# Fitting a nanobody to sulfiredoxin

This site on sulfiredoxin from Sarcoptiformes mixes oily rings, charges of both signs and exposed backbone. A binder must cover the nonpolar surface while replacing the hydrogen bonds that polar groups make with water. All structures and outcomes here come from a predictive model, and none has been confirmed by experiment.

Target: MSSDKLTSIHTAQIDEIHDVPLIVIRRPIPPVLDEVKVKSLMETYKTNPNQIPPIDVMWIKGSEGGNYYYSFGGCHRFEAVKRLKMEKIKCKLFQTSADDLLFYLGTKPDLK

Starting nanobody: EVQLVESGGGLVQAGGSLRLSCVASGININMLSYAWYRQPPGNERDWVATILLGSTSYADSVKGRFTVSRDNAKNTLYLQMNSLEPEDTATYYCWDDINEIWGQGTLVTVSS

Numbering is sequential along each chain, not by an antibody scheme. Residues belong to the binder unless marked as the target's. Each candidate is compared with the parent sequence, the best design so far.

## The three binding loops

What does N30S+L32N do in CDR1, where N30 grazes target F103 and L32 grazes target Y104?

Result: Predicted affinity is essentially unchanged. S30 still brushes target F103, while N32 has no steady partner, suggesting that the original contacts contribute little.

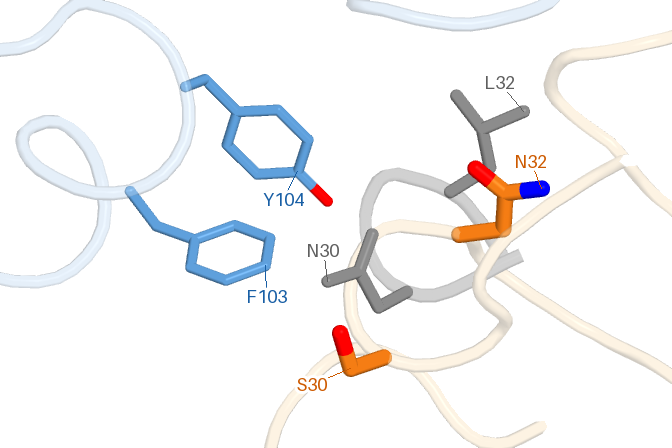
N30S+L32N near target F103 and Y104, with old side chains gray, new ones orange and target residues blue. Here and below, any dashes link polar atoms that lie close in one sampled model; the discussion ignores those that don't recur across predictions.

What about L32V+E100D? L32 skims target Y104. In CDR3, E100 lies against target G74, H76 and R77, hydrogen-bonds to the latter two's backbone and the histidine ring, and pairs with the arginine's charge. Its own backbone bonds to target K37.

Result: This candidate is far less likely to bind, by the model. V32 keeps the glancing contact, but binder D100 retains only the histidine bond and salt bridge, and M31 loses its bond to target Y104. The shorter acid may lack reach, though the pair cannot isolate that.

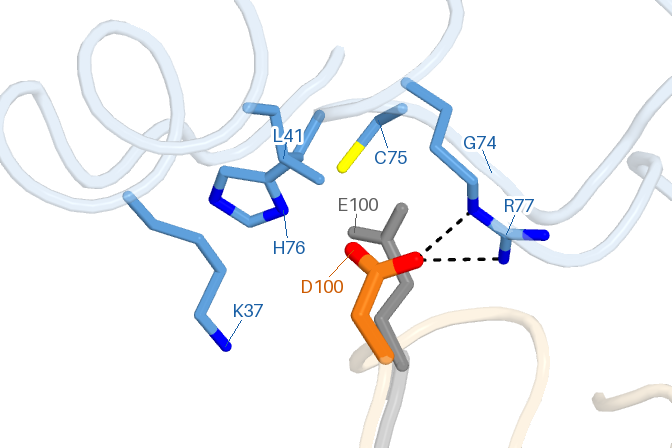
E100D beside target K37, G74, H76 and R77.

How does L53M fare in CDR2, where leucine rests against target D100, F103 and Y104?

Result: It is equivalent by the score. Methionine covers the same residues, and L52 adds contact with target D56. Either nonpolar chain seems adequate.

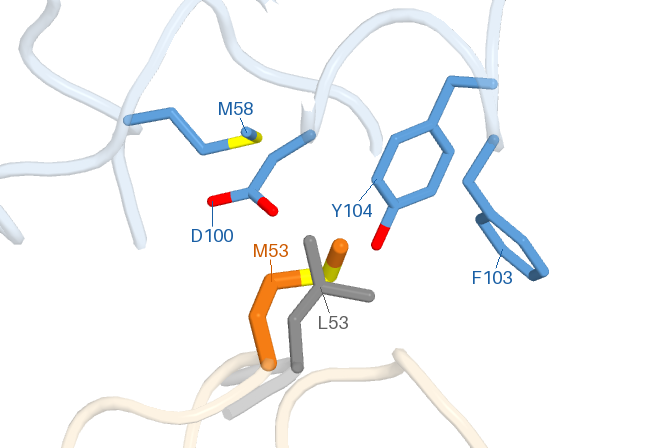
L53M beside target D100, F103 and Y104.

What follows from M31G+I98Y? M31 touches target F103 and bonds through its backbone to target Y104, while I98 in CDR3 covers target F72 and G73.

Result: Predicted affinity increases, and this becomes the parent sequence. G31 keeps only the backbone bond. Y98 preserves the packing and adds a backbone-to-backbone hydrogen bond with target G74. Its ring may fit well over this glycine-rich stretch, although either mutation could be responsible.

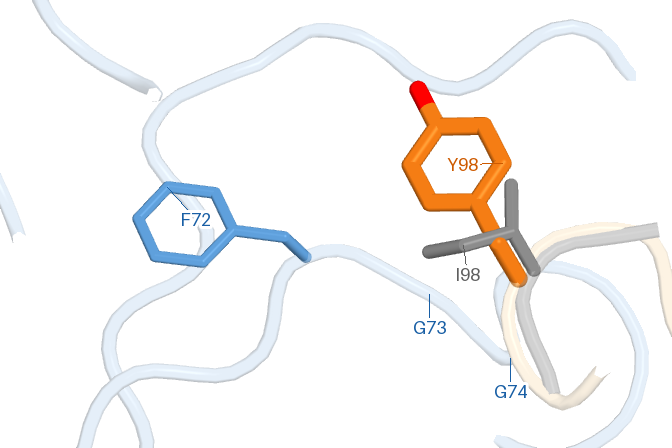
I98Y beside target F72, G73 and G74.

What does L53N+Y98V do, with L53 touching target D100 and F103, and Y98 lying along target F72, G73 and G74?

Result: The pair is predicted to diminish binding. N53 trades packing for a hydrogen bond to target D100, and V98 reaches only target G73. Lost nonpolar coverage probably outweighs contacts gained by W47 and L52.

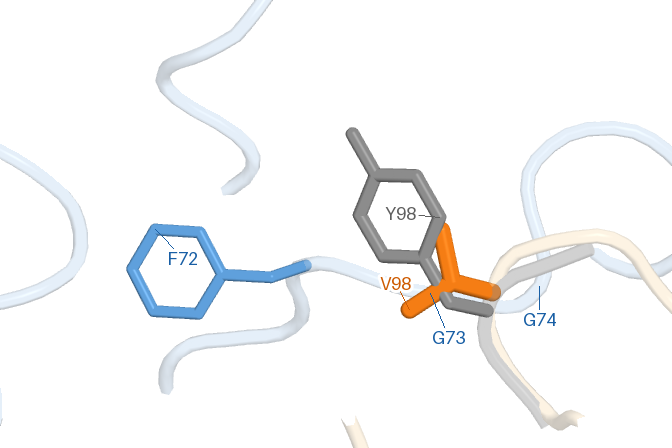
Y98V beside target F72, G73 and G74.

## The target's strand face and basic patch

How does S57P fare in CDR2, where serine only brushes target E16 and F94?

Result: It is computed to be unfavorable, despite new packing against target D15 and F94. The contacts do not explain this; proline may strain the backbone.

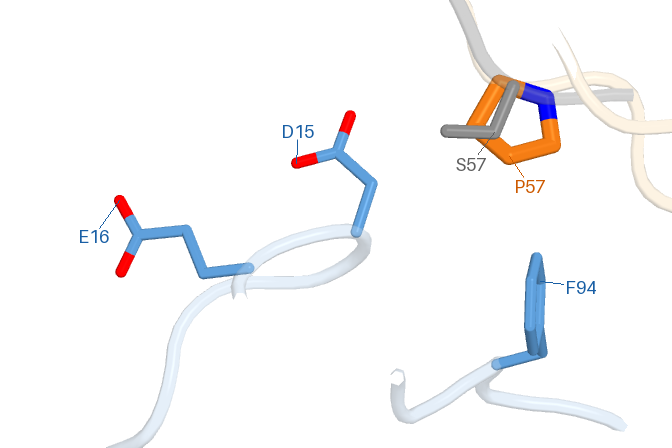
S57P near target D15, E16 and F94.

What about S57F+Y98W, replacing that serine and the tyrosine along target F72, G73 and G74?

Result: Predicted affinity holds level, so the parent sequence stays. F57 meets target F94 as L52 loses it. W98 covers target F72, G73 and Y104 without the backbone bond, suggesting that another large ring can serve.

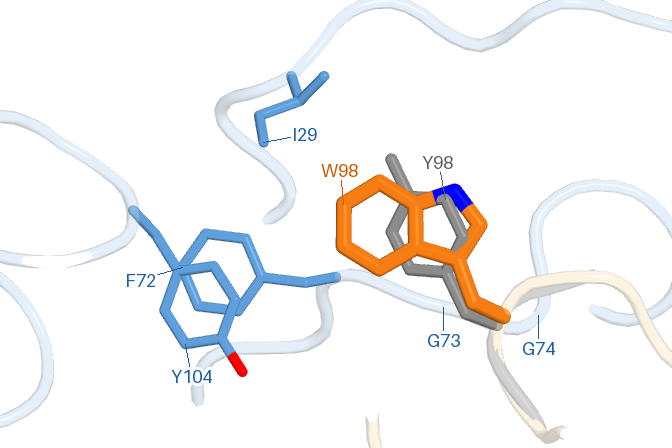
Y98W beside target F72, G73 and Y104.

What does E100D do alone, given glutamate's network with target K37, G74, H76 and R77?

Result: Predicted affinity decreases sharply. Again only the histidine bond and salt bridge survive. Since charge is conserved, glutamate's extra methylene probably matters, letting the carboxylate reach the backbone of the target's helix.

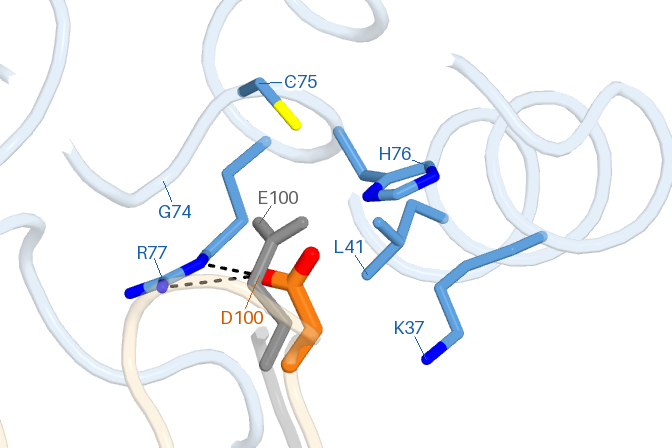
E100D with target K37, G74, H76 and R77.

How does T50I+N99A compare, when T50 in CDR2 touches target F94 and the backbone of N99 in CDR3 bonds to target K37?

Result: It is inferior by the score. Both interactions persist, and I50 also reaches target K92, so the contacts leave the decline unexplained.

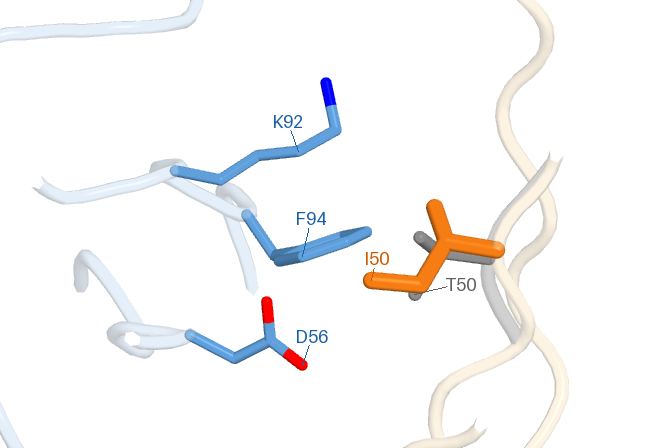
T50I beside target K92 and F94.

What follows from N30E+S55I, where N30 leans on target F103 and S55 in CDR2 has no steady partner?

Result: The pair is predicted to boost binding and is carried forward. E30 grazes target F103, and binder I55 skims target F94, Q95 and T96. Added nonpolar surface may help, but such light contacts single out neither mutation.

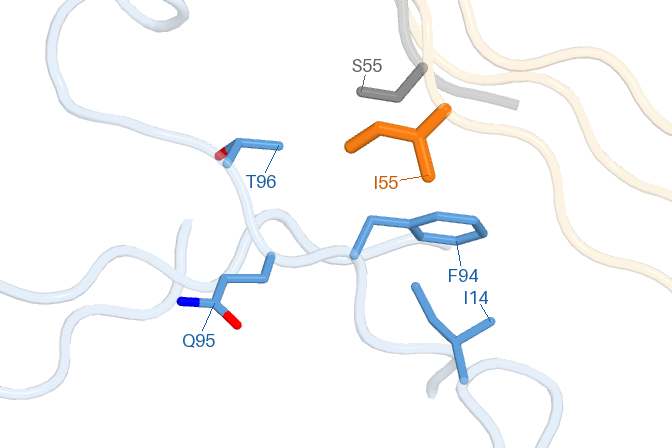
S55I near target F94, Q95 and T96.

## CDR3 and the surrounding rim

What does Y58F+D97T do? Y58 in CDR2 grazes target D15. D97 in CDR3 forms a salt bridge with target R77 and backbone-mediated bonds with target D56, G74 and R77, although target D56 carries a like charge.

Result: Binding is less likely, by the model. F58 keeps the light contact, while T97 holds only hydrogen bonds to target R77. Losing the links to target D56 may contribute.

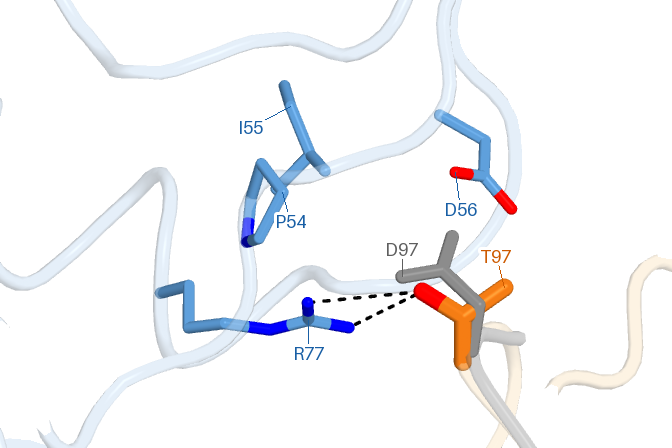
D97T beside target D56 and R77.

What happens with Y34L, at a CDR1 position with no steady target contact?

Result: It is computed to be favorable and joins the parent sequence. L34 also stays clear of the target. However, E30 now rests against target F103, and D97 gains target I55 while losing its bond to target G74. The effect is probably indirect, through loop positioning.

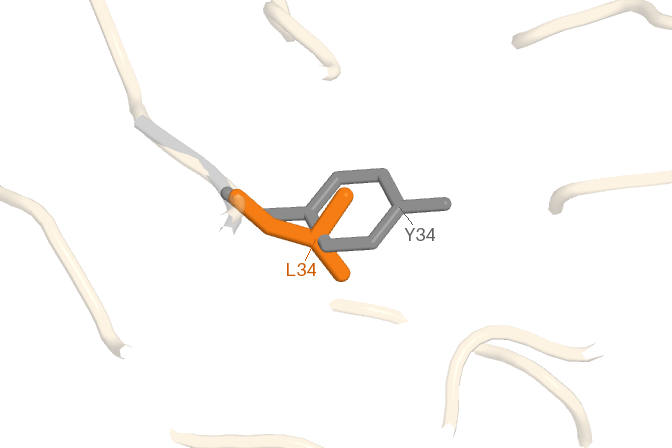
Y34L, with no target residue close enough to draw.

How does S57K+D97S fare? S57 now hydrogen-bonds to target D15, and D97 engages target I55, D56 and R77.

Result: The candidate is about level by the score and is not kept. K57 bonds to the backbone of target I14 and L93 and lies against target K92 and F94. S97 lacks the salt bridge but hydrogen-bonds to target D56 and R77. Relieved repulsion, or lysine's new contacts, may offset the loss.

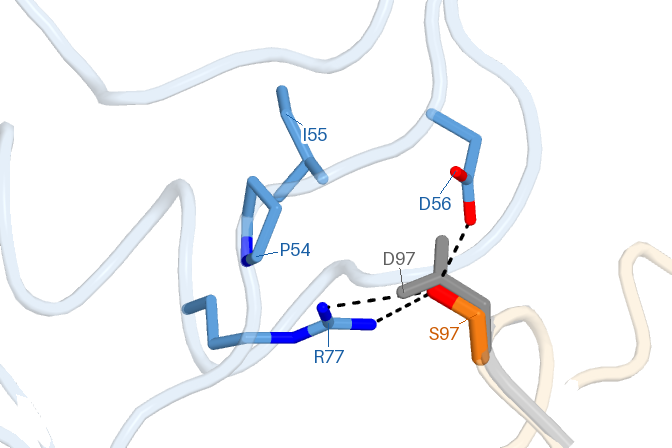
D97S beside target I55, D56 and R77.

What about Y58L+Y98Q, with Y58 brushing target D15 and Y98 engaging target F72, G73, G74 and Y104?

Result: Predicted affinity decreases. L58 has no steady partner and Q98 touches only target G73, although D97 regains its bond to target G74. As with valine, the missing ring is a plausible cause, but neither replacement is tested alone.

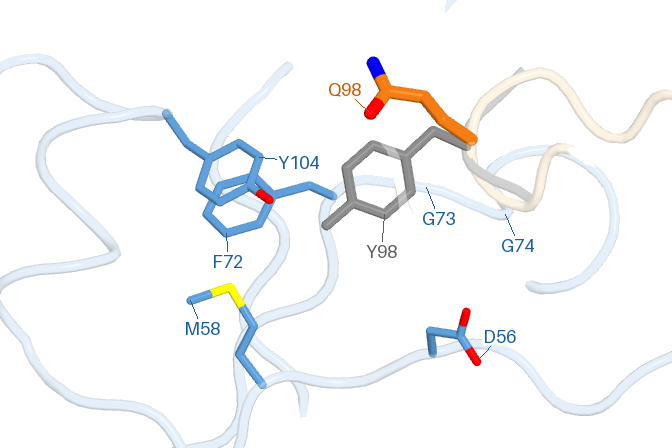
Y98Q near target F72, G73 and Y104.

What does D97Y+E100N do, replacing both acids that pair with target R77?

Result: It is computed to be strongly unfavorable, and the model finds no reliable placement for the binder. Lost charge and crowding by tyrosine are possible reasons.

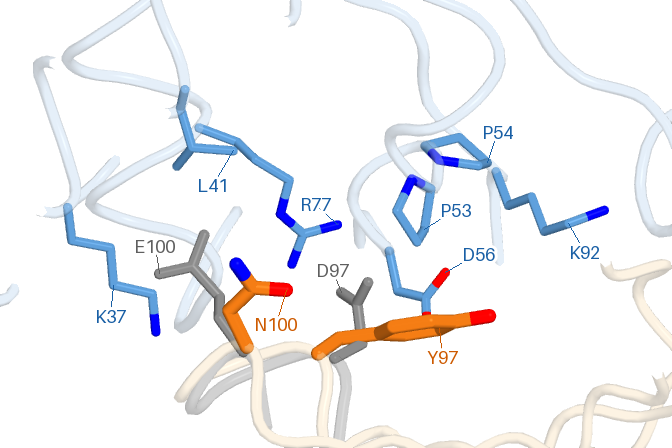
D97Y+E100N laid onto the parent sequence's pose, near target K37, D56 and R77.

How does E100W compare, putting a large ring where glutamate meets target G74, H76 and R77?

Result: It is far inferior by the score, with no trustworthy bound arrangement. Tryptophan presumably cannot fit the space or accept hydrogen bonds as a carboxylate does.

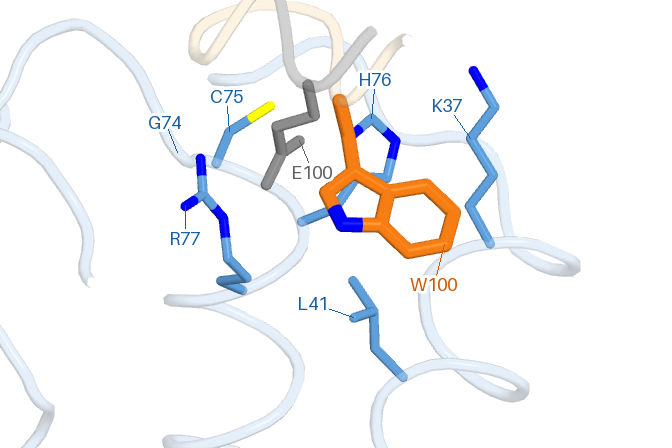
E100W near target G74, H76 and R77.

What follows from I55F+N99D, where binder I55 rests on target T96 and N99 now only grazes target K37?

Result: Predicted binding hardly moves, and the parent sequence stays. F55 touches target T96 and D100, while D99 still skims target K37. Extra bulk and charge seem to offer little at these edges.

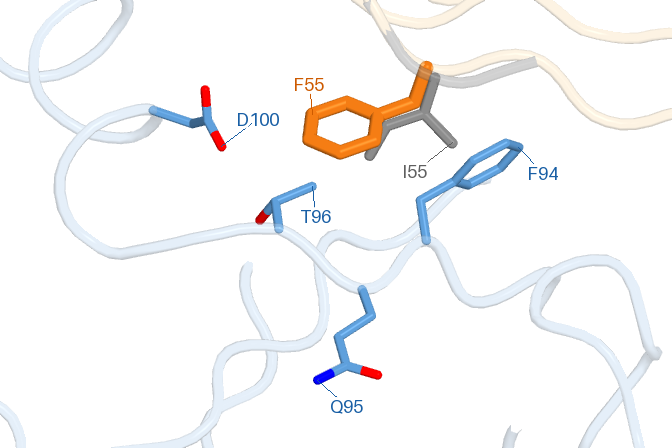
I55F beside target T96 and D100.

## The whole interface

The best design carries N30E+M31G+Y34L+S55I+I98Y. By the model, it is far more likely to bind than the starting nanobody, and its interface is confidently predicted.

Final nanobody: EVQLVESGGGLVQAGGSLRLSCVASGINIEGLSLAWYRQPPGNERDWVATILLGITSYADSVKGRFTVSRDNAKNTLYLQMNSLEPEDTATYYCWDDYNEIWGQGTLVTVSS

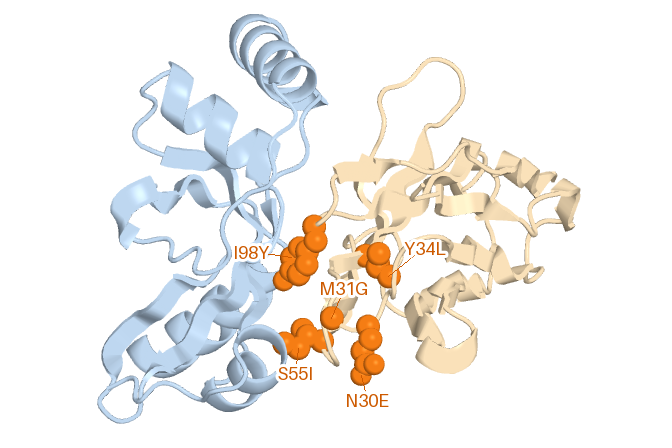
The final complex, with the target pale blue, the binder pale orange and side chains that differ from the start as orange spheres.

The predictions most clearly favor glutamate at binder position 100, with the length and charge to engage target H76 and R77. They also lean toward a large aromatic at 98, over target F72 and G73, and a small polar residue at 97 that links target D56 and R77.

Around this center, the favored design covers target F94 with T50 and L52, target Y104 with a nonpolar chain at 53, and target P53 with Y37, W95 and W102. Leucine at 34 appears to help indirectly, while E30, G31 and binder I55 are supported only as members of pairs. The predictions argue against a shorter or bulkier residue at 100, proline at 57 and, less certainly, losing the ring at 98.